# Editing a nanobody against a Mycobacteriales toxin

Target, a toxin from Mycobacteriales: MTVSRYTVNITSTARKELAKIVRANAQLGKQLGSAIDALADNPRPHGCKKLQSVEGYRIRVREYRVLYTVSDAAITVQVFRVSKRGAAY

Starting nanobody, numbered sequentially along the chain: EVQLLESGGGEVQPGGSLRLSCAASGFTFDDDFSSWYRQAPGKQREWVSVIDSGGITNYAESVKGRFTISRDNAKNTLYLQMSSLRAEDTAVYYCVRGGYKNIGPRFKFLEYWGQGTLVTVKP

In silico complex, binder last:
């Protein structure tokens, strides 16, 4: 472990959203999980965008967005929503 | 280490029934799903059914109304009750359990597969 890595946390809300997706489509659930895990290595990957009205960022996976915050001071990422694109937030 | 052991396979006549079981041992995790998959000779593996920790189920269209997935959490065992079996149901059936888990700083989707149990529906 020679590289600085962010700790990836997930809120109970986002966890429940992921569970619903996995029940309907395990492959998509794996893709979402992989994208979220990759934030540990790079919390601001190519294609991420900063949110305008709330603190944080989003990345897109298929028809879904993953909304998260980054604390560079605490070296943490917190995923707080996983929702379909075009949904509120 | 998580180990999954399927049982209950065998030969059955068309229209018959079988109940598959999948016992888990070793460290278990709170899985977001428990599933059955199957693979017929010469074909791609296909999803059959899923049940989550809250008991919500889903089924492939080809098995709806004929197969029922269930869990016994006290025994850490997954079941597939199969009825009205057809020749096209002949396959090796796999138990799969998975979910998301934090491992240190990482967020991993873990998936464990059993060895499979053969179901043969005789012509």
């Amino acid at each position: 472990m020679t590289v600085s890595r962010y700790t990836v946390n997930i809120t109970s809300t986002a966890r429940k959203e992921l569970a619903k997706i996995v029940r309907a489509n395990a492959q998509l659930g794996k893709q979402l999980g992989s994208a979220i895990d990759a934030l540990a290595d790079n919390p601001r990957p190519h294609g991420c965008k900063k949110l305008q009205s709330v603190e944080g960022y989003r990345i897109r996976v298929r028809e879904y967005r993953v909304l998260y915050t980054v604390s560079d001071a605490a070296i943490t990422v917190q995923v707080f929503r996983v929702s379909k694109r075009g949904a509120a937030y | 280490e998580v180990q999954l052991l399927e049982s209950g396979g065998g030969e059955v006549q068309p229209g018959g029934s079988l109940r598959l079981s999948c016992a888990a041992s070793g460290f278990t995790f709170d899985d977001d799903f428990s599933s059955w998959y199957r693979q017929a000779p010469g074909k791609q593996r296909e999803w059959v059914s899923v049940i989550d920790s809250g008991g919500i189920t889903n089924y492939a269209e080809s098995v709806k109304g004929r197969f029922t997935i269930s869990r016994d959490n006290a025994k850490n065992t997954l079941y597939l009750q199969m009825s009205s079996l057809r020749a096209e149901d002949t396959a090796v059936y796999y138990c799969v359990r998975g979910g998301y888990k934090n491992i240190g700083p990482r967020f991993k989707f873990l998936e464990y597969w059993g060895q499979g149990t053969l179901v043969t529906v005789k012509p």

Every structure and outcome here was predicted, and none was measured.

## Round 1

The first edits were Tyr100→Phe/Pro105→Gly/Phe107→Leu, all in the binder's CDR3. Tyr100 lay against target Leu18 and Val22 and hydrogen-bonded to the Gly29 backbone. Pro105 rested on target Arg5 and Thr7, and Phe107 sat among target Val8, Ile10, Leu18 and Ile36.

The set was predicted to be deleterious, and the starting design remained the incumbent. Phe100, lacking the hydroxyl, lost the Gly29 bond, Gly105 kept only backbone pairing with target Val8, and Leu107 reached just Ile10 and Ile36. Thinner packing probably contributed.

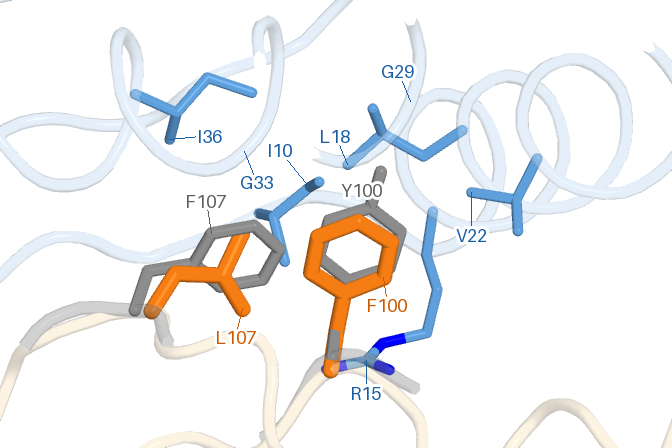
Phe107→Leu and Tyr100→Phe near target Ile10, Leu18, Gly29 and Ile36, with old side chains gray, new ones orange and target residues blue. Throughout, dashed lines are the polar contacts of just the one model drawn; the text counts only contacts that most of the models share.

## Round 2

Next came Asp32→Trp/Pro105→Val/Arg106→Asp. Asp32, in CDR1, formed a salt bridge with target Arg15, Pro105 paired with the target's Val8 backbone, and Arg106 bridged to target Asp37 and Asp41.

This was predicted to be strongly deleterious, and the variant could not be placed reliably on the toxin. A carboxylate facing the target's acidic residues would plausibly be repelled, though the other edits may have shared the blame.

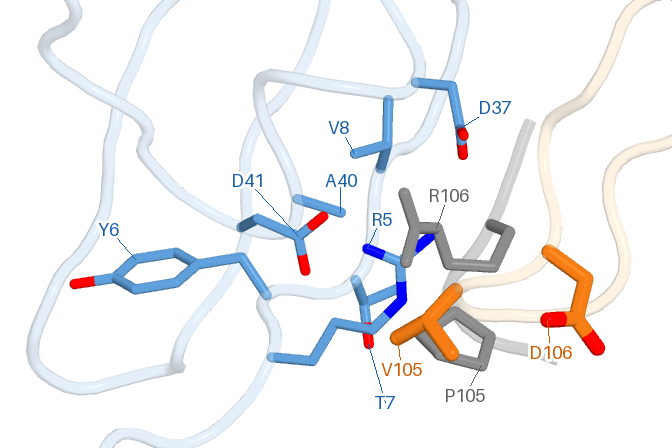
Arg106→Asp and Pro105→Val with target Arg5, Val8, Asp37 and Asp41.

## Round 3

Tyr100→Phe/Phe107→Leu changed the tyrosine bonded to target Gly29 and the ring seated between the target's strand and helices.

The pair was predicted to be deleterious. Phe100 touched target Leu18 and Gly33 but lost Val22 and its hydrogen bonds, while Leu107 retained only target Val8 and Ile10. These conservative edits were thus costly even with Pro105 intact, suggesting that the hydroxyl, the bulk of the ring or both mattered.

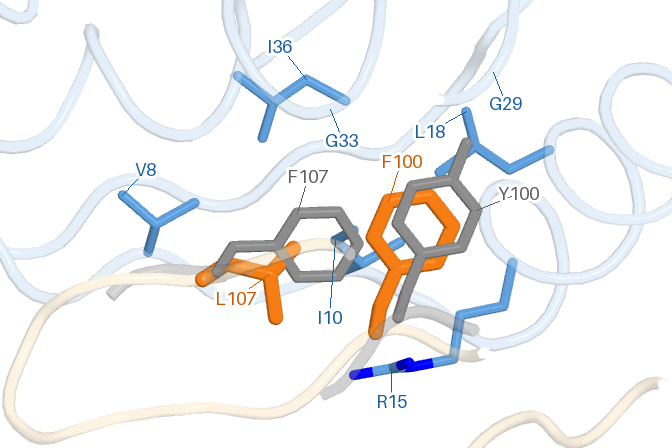
Phe107→Leu and Tyr100→Phe beside target Val8, Ile10, Leu18 and Gly33.

## Round 4

Val50→Asp/Tyr100→Thr replaced a CDR2 valine that grazed target Arg23 and the tyrosine covering target Leu18 and Val22.

The effect was predicted to be severely deleterious, with no dependable binding mode to inspect. Threonine was probably too short to cover that hydrophobic surface and reach target Gly29, but its effect could not be separated from that of the added charge.

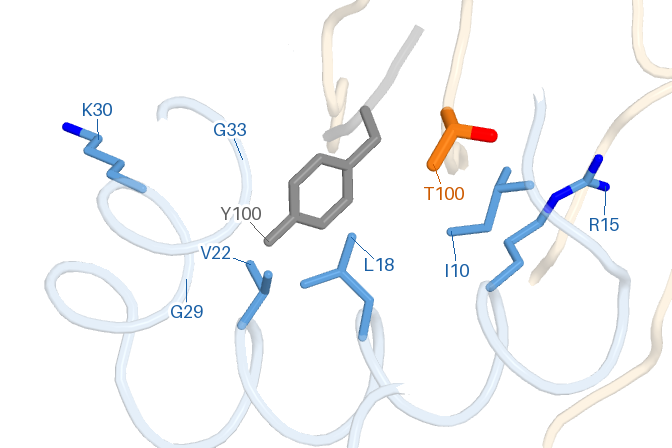
Tyr100→Thr with target Leu18, Val22 and Gly29.

## Round 5

In Ser34→Ala/Ile103→Val/Pro105→Ser, neither Ser34 in CDR1 nor Ile103 in CDR3 had a persistent target contact. Pro105 lay along target Arg5, Thr7 and Val8.

Together the edits were predicted to be beneficial, and the variant became the incumbent. Ser105 exchanged the proline's contacts for hydrogen bonds to Arg5. Binder Phe33 and Phe107 gained contact with target Arg23 and Asp37, respectively, while other links disappeared, including the salt bridge from binder Asp32 to target Arg15. This mixed picture did not explain the gain.

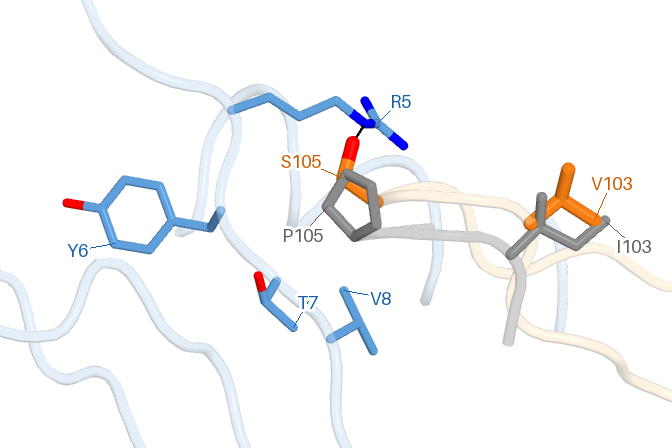
Pro105→Ser and Ile103→Val with target Arg5, Tyr6, Thr7 and Val8.

## Round 6

Ser105→Pro/Phe109→Trp altered the serine bonded to target Arg5 and a CDR3 phenylalanine lying on target Val22 and Lys30.

Predicted to be beneficial, both edits were carried forward. Pro105 recovered its packing and its backbone pairing with target Val8, and Trp109 kept the phenylalanine's partners. Binder Arg106 regained its bond to the target's Asp37 backbone, and Phe107 again reached target Leu18. Proline may have steadied the loop, although the larger ring could also have helped.

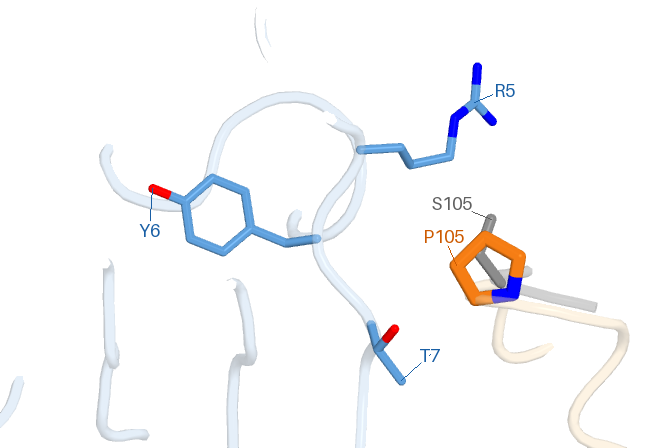
Ser105→Pro beside target Arg5, Tyr6 and Thr7.

## Round 7

The edits were Asp52→Pro/Phe107→Tyr. Asp52, in CDR2, made a salt bridge with target Arg23, and Phe107 filled a pocket lined by target Val8, Ile10, Leu18, Gly33 and Ile36.

They were predicted to be highly deleterious, and the geometry of the complex became uncertain. Proline removed a charge partner and may have distorted CDR2, while tyrosine would have brought a hydroxyl into nonpolar surroundings. Either could have been responsible.

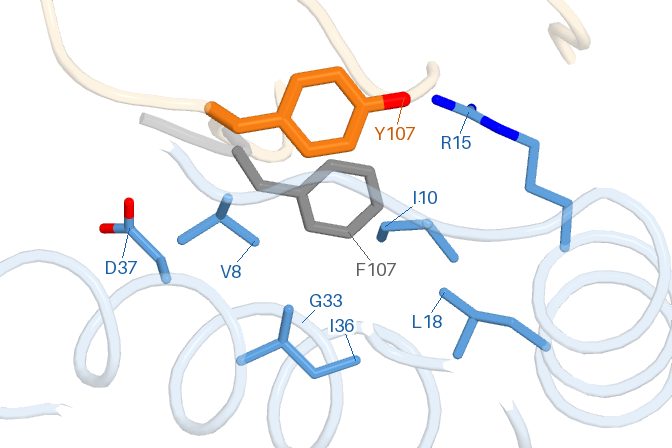
Phe107→Tyr, overlaid on the incumbent's pose, with target Val8, Ile10, Leu18 and Ile36.

## Round 8

Phe33→Gln/Tyr100→Arg exchanged aromatic residues facing the target's helices. Phe33, in CDR1, covered target Ala19, Val22 and Arg23, and Tyr100 covered target Leu18, Val22 and Gly33.

A strongly deleterious effect was predicted, and no trustworthy pose emerged. Flexible polar side chains were probably poor substitutes for flat rings on this largely hydrophobic patch.

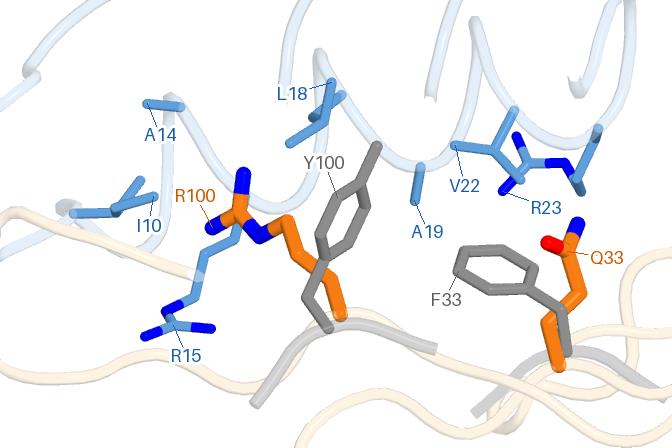
Phe33→Gln and Tyr100→Arg, overlaid on the incumbent's pose, near target Arg15, Leu18, Ala19 and Val22.

## Round 9

Ile56→Leu/Phe107→Leu involved a CDR2 isoleucine resting against target Arg23 and the phenylalanine in the hydrophobic pocket.

This combination was predicted to be markedly deleterious. Leu56 still met Arg23, but Leu107 touched only target Ile10 in the pocket, despite keeping its backbone bond to target Asp37. As in rounds 1 and 3, leucine appeared to underfill the site, though it was not tested alone.

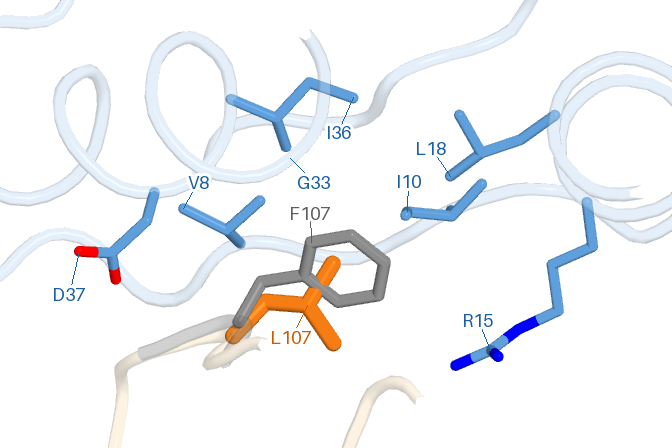
Phe107→Leu among target Val8, Ile10, Leu18, Gly33 and Ile36.

## Round 10

In Asn58→His/Asn102→Glu, the CDR2 asparagine had hydrogen-bonded to the target's Arg23 backbone. Asn102, in CDR3, had bonded to target Arg15 and the Val8 backbone.

The change was predicted to be strongly deleterious. His58 merely brushed target Arg23 and Ala24, and Glu102 formed a salt bridge with Arg15 but lost Val8. An amide can both donate and accept hydrogen bonds, whereas a carboxylate only accepts, and the new ion pair apparently did not compensate for the lost backbone bonds.

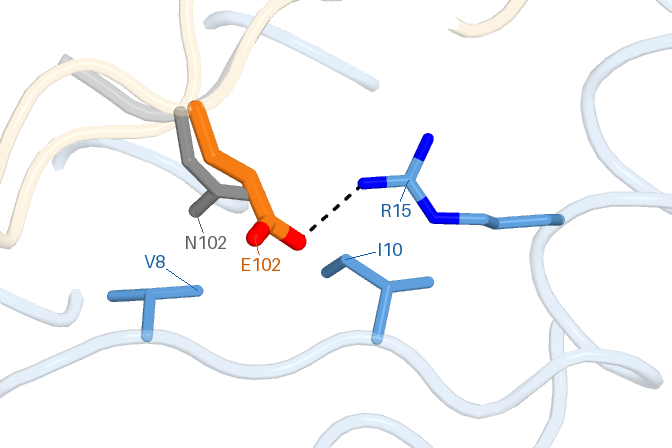
Asn102→Glu with target Val8, Ile10 and Arg15.

## Round 11

Val50→Ile/Asn58→Tyr/Phe107→Tyr enlarged the valine now lying against target Arg23, the asparagine bonded to that arginine's backbone, and the ring in the pocket.

These edits were predicted to be severely deleterious, leaving no credible docked arrangement. Crowding around Arg23 was one possible cause. Another was burial of the Tyr107 hydroxyl, a feature shared with round 7.

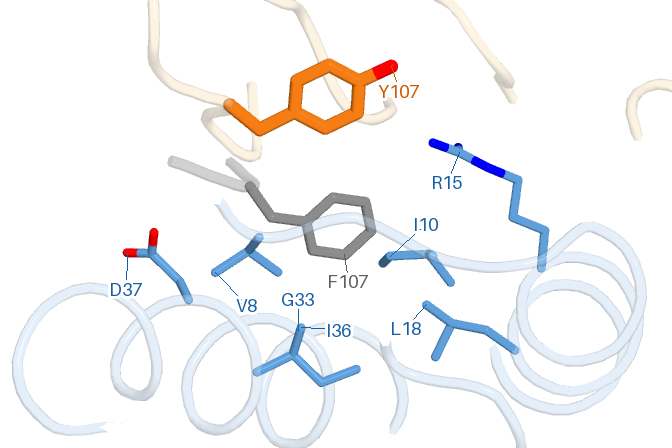
Phe107→Tyr, superimposed on the incumbent's pose, near target Ile10, Leu18, Ile36 and Asp37.

## Round 12

Asn58→Gln/Lys108→His lengthened the amide bonded to target Arg23 and replaced a CDR3 lysine that formed a salt bridge with target Asp37.

The outcome was predicted to be highly deleterious. Gln58 leaned on Arg23 without the backbone bond, and His108 scarcely reached Asp37. Binder Pro105 and Arg106 also shed contacts. Glutamine was probably too long for the original geometry, and histidine, short and mostly uncharged, seemed a poor partner for aspartate.

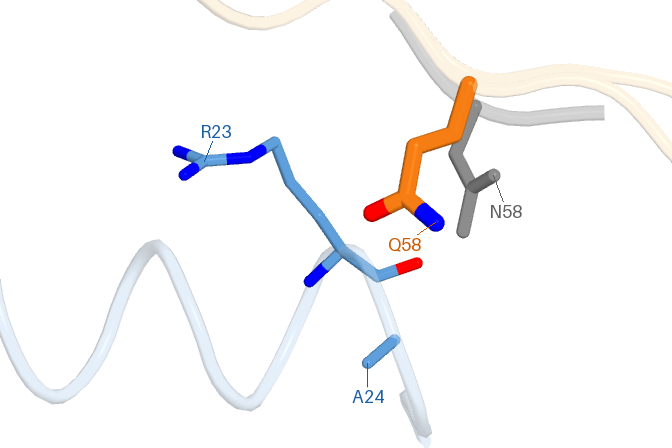
Asn58→Gln beside target Arg23 and Ala24.

## Round 13

Asp31→Tyr/Val50→Tyr/Tyr100→Leu touched every CDR. Asp31 had a salt bridge to target Arg15, Val50 contacted target Arg23, and Tyr100 stretched from target Leu18 to Gly29.

The set was predicted to be strongly deleterious, and its contacts could not be assigned with confidence. The lost charge, the extra bulk at binder position 50 and the missing phenol at position 100 were all plausible causes.

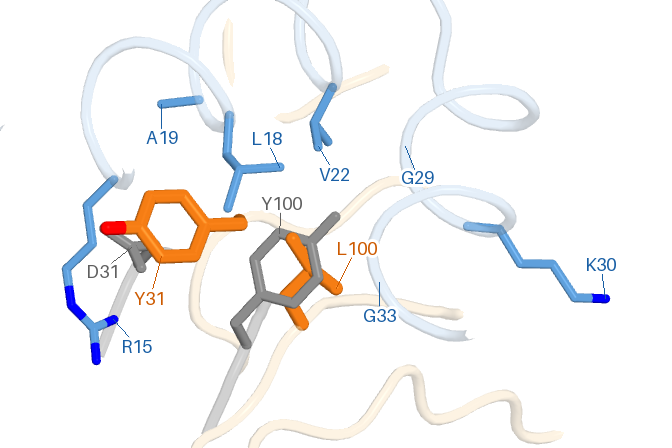
Tyr100→Leu and Asp31→Tyr with target Arg15, Leu18, Val22 and Gly29.

## Round 14

Asn58→Asp/Pro105→Gly changed the amide bonded to the target's Arg23 backbone and the proline seated along target Arg5, Thr7 and Val8.

A sharply deleterious effect was predicted. Asp58 made only glancing contact with Arg23, and Gly105 skimmed target Arg5 and Tyr6 without pairing to Val8. Binder Arg106 lost target Ala40 and the Asp37 backbone. Aspartate lacks the amide's donor group, and glycine may have left CDR3 too flexible.

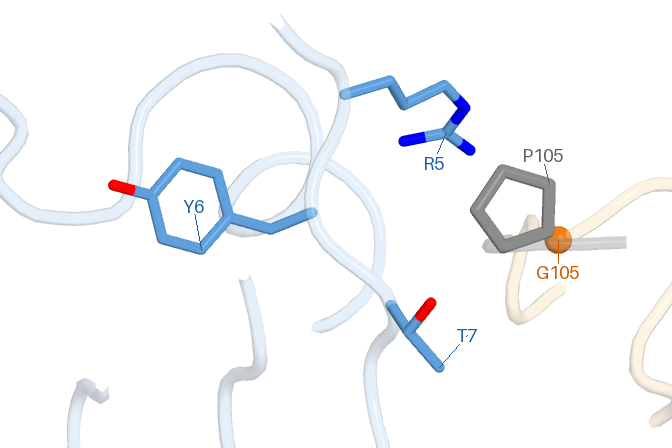
Pro105→Gly with target Arg5, Tyr6 and Thr7.

## Round 15

Pro105→Tyr/Phe107→Tyr put tyrosines in place of the proline on target Arg5 and Thr7 and the phenylalanine in the adjoining pocket.

The pair was predicted to be strongly deleterious. Tyr105 kept the pairing with target Val8, hydrogen-bonded to Arg5 and touched target Tyr6 and Ala40. Tyr107, however, retained only target Ile10 among the pocket residues. That retreat suggested a poorly tolerated hydroxyl, although Tyr105 might also have shifted the loop.

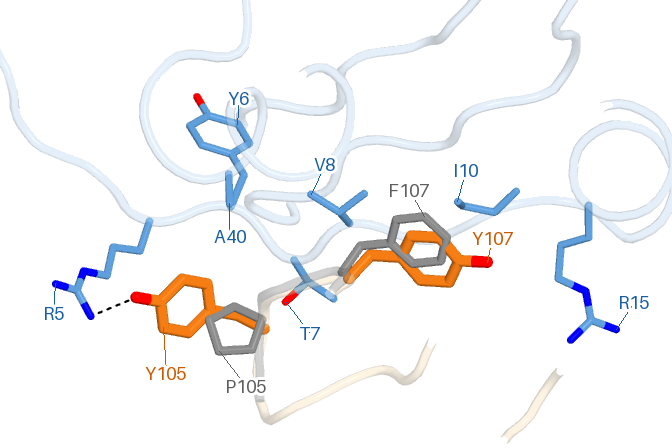
Phe107→Tyr and Pro105→Tyr near target Arg5, Tyr6, Val8, Ile10 and Ala40.

## Round 16

Ala34→Ser/Gly98→Leu restored the original CDR1 serine and added a side chain at the base of CDR3. Neither old residue had a consistent target contact.

The edits were predicted to be beneficial, and this variant took over as the incumbent. Ser34 stayed clear of the toxin, Leu98 just grazed target Ala26, and binder Trp109 gained contact with target Gly29. Such small changes explained little directly, but leucine may have supported the loop's bound shape.

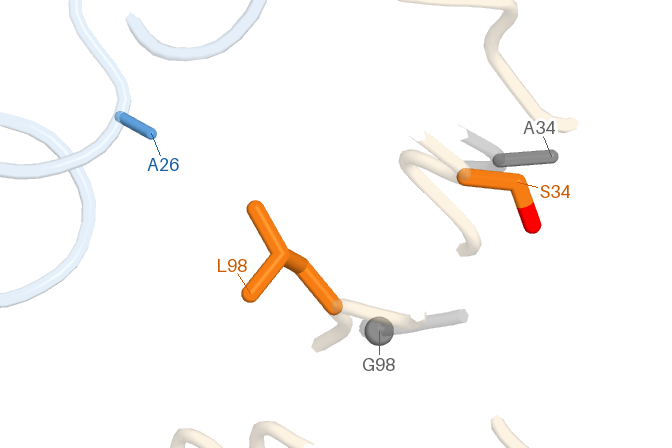
Gly98→Leu and Ala34→Ser with target Ala26.

## Round 17

Val103→Ile/Trp109→Phe returned both positions to their starting residues. Val103 had no lasting target contact, whereas Trp109 spanned target Val22, Gly29 and Lys30.

The change was predicted to be roughly neutral, so the incumbent was kept. Ile103 likewise stayed off the target, and Phe109 touched only Lys30. With Leu98 present, the tryptophan's broader footprint apparently added little.

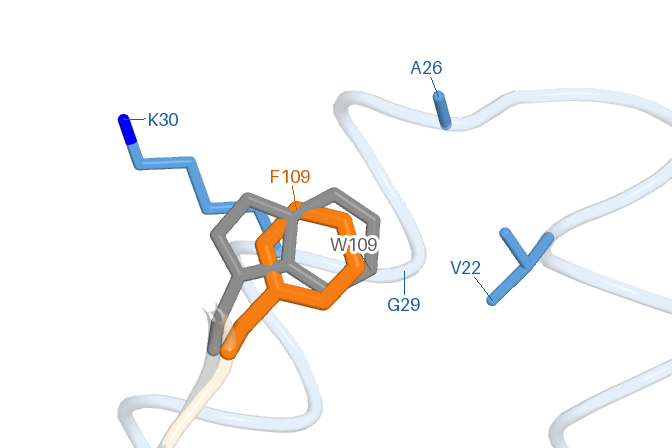
Trp109→Phe beside target Val22, Ala26, Gly29 and Lys30.

## The resulting design

The best design overall came from round 16: EVQLLESGGGEVQPGGSLRLSCAASGFTFDDDFSSWYRQAPGKQREWVSVIDSGGITNYAESVKGRFTISRDNAKNTLYLQMSSLRAEDTAVYYCVRLGYKNVGPRFKWLEYWGQGTLVTVKP

It differed from the start by Gly98→Leu/Ile103→Val/Phe109→Trp, a combination predicted to be strongly beneficial, and its interface was modelled with confidence. The round 17 variant fared about as well while differing from the start only at Leu98, which suggested that this edit could supply much of the predicted gain.

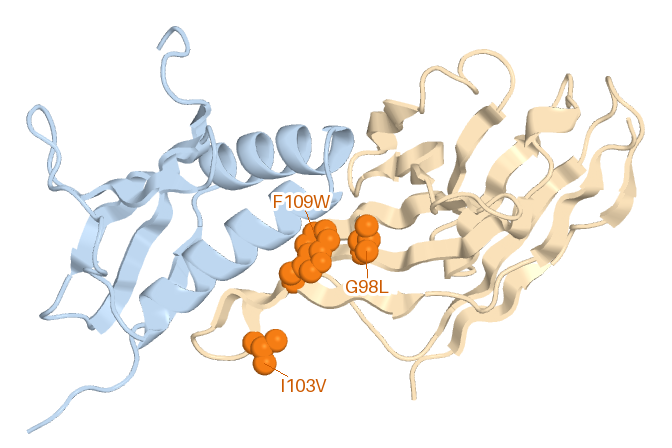
The whole final complex, with the target pale blue, the binder pale orange and side chains that differ from the start as orange spheres.

## What this target wants from a binder

The predictions favored an aromatic core in CDR3: Phe107 in the pocket formed by target Val8, Ile10, Leu18, Gly33 and Ile36, and Tyr100 across target Leu18 and Val22, bonded to the Gly29 backbone. Binder Phe33 and either tryptophan or phenylalanine at 109 extended this cover, with leucine favored at 98.

Around that core, the preferred designs matched charges: binder Arg106 and Lys108 with target Asp37, Arg106 also with target Asp41, and binder Asp31, Asp52 and Glu111 with target Arg15, Arg23 and Lys30, respectively. Binder Asn58 and Asn102 offered short amides to the target's backbone. Pro105 suited the strand edge, although serine there also appeared in a beneficial set.

The predictions disfavored every variant that put leucine or tyrosine at binder position 107, put glycine at 105, replaced Tyr100 or Asn58, or removed the positive charge at 106 or 108. Because those edits always came with others, they are best treated as likely liabilities whose individual costs remain unknown.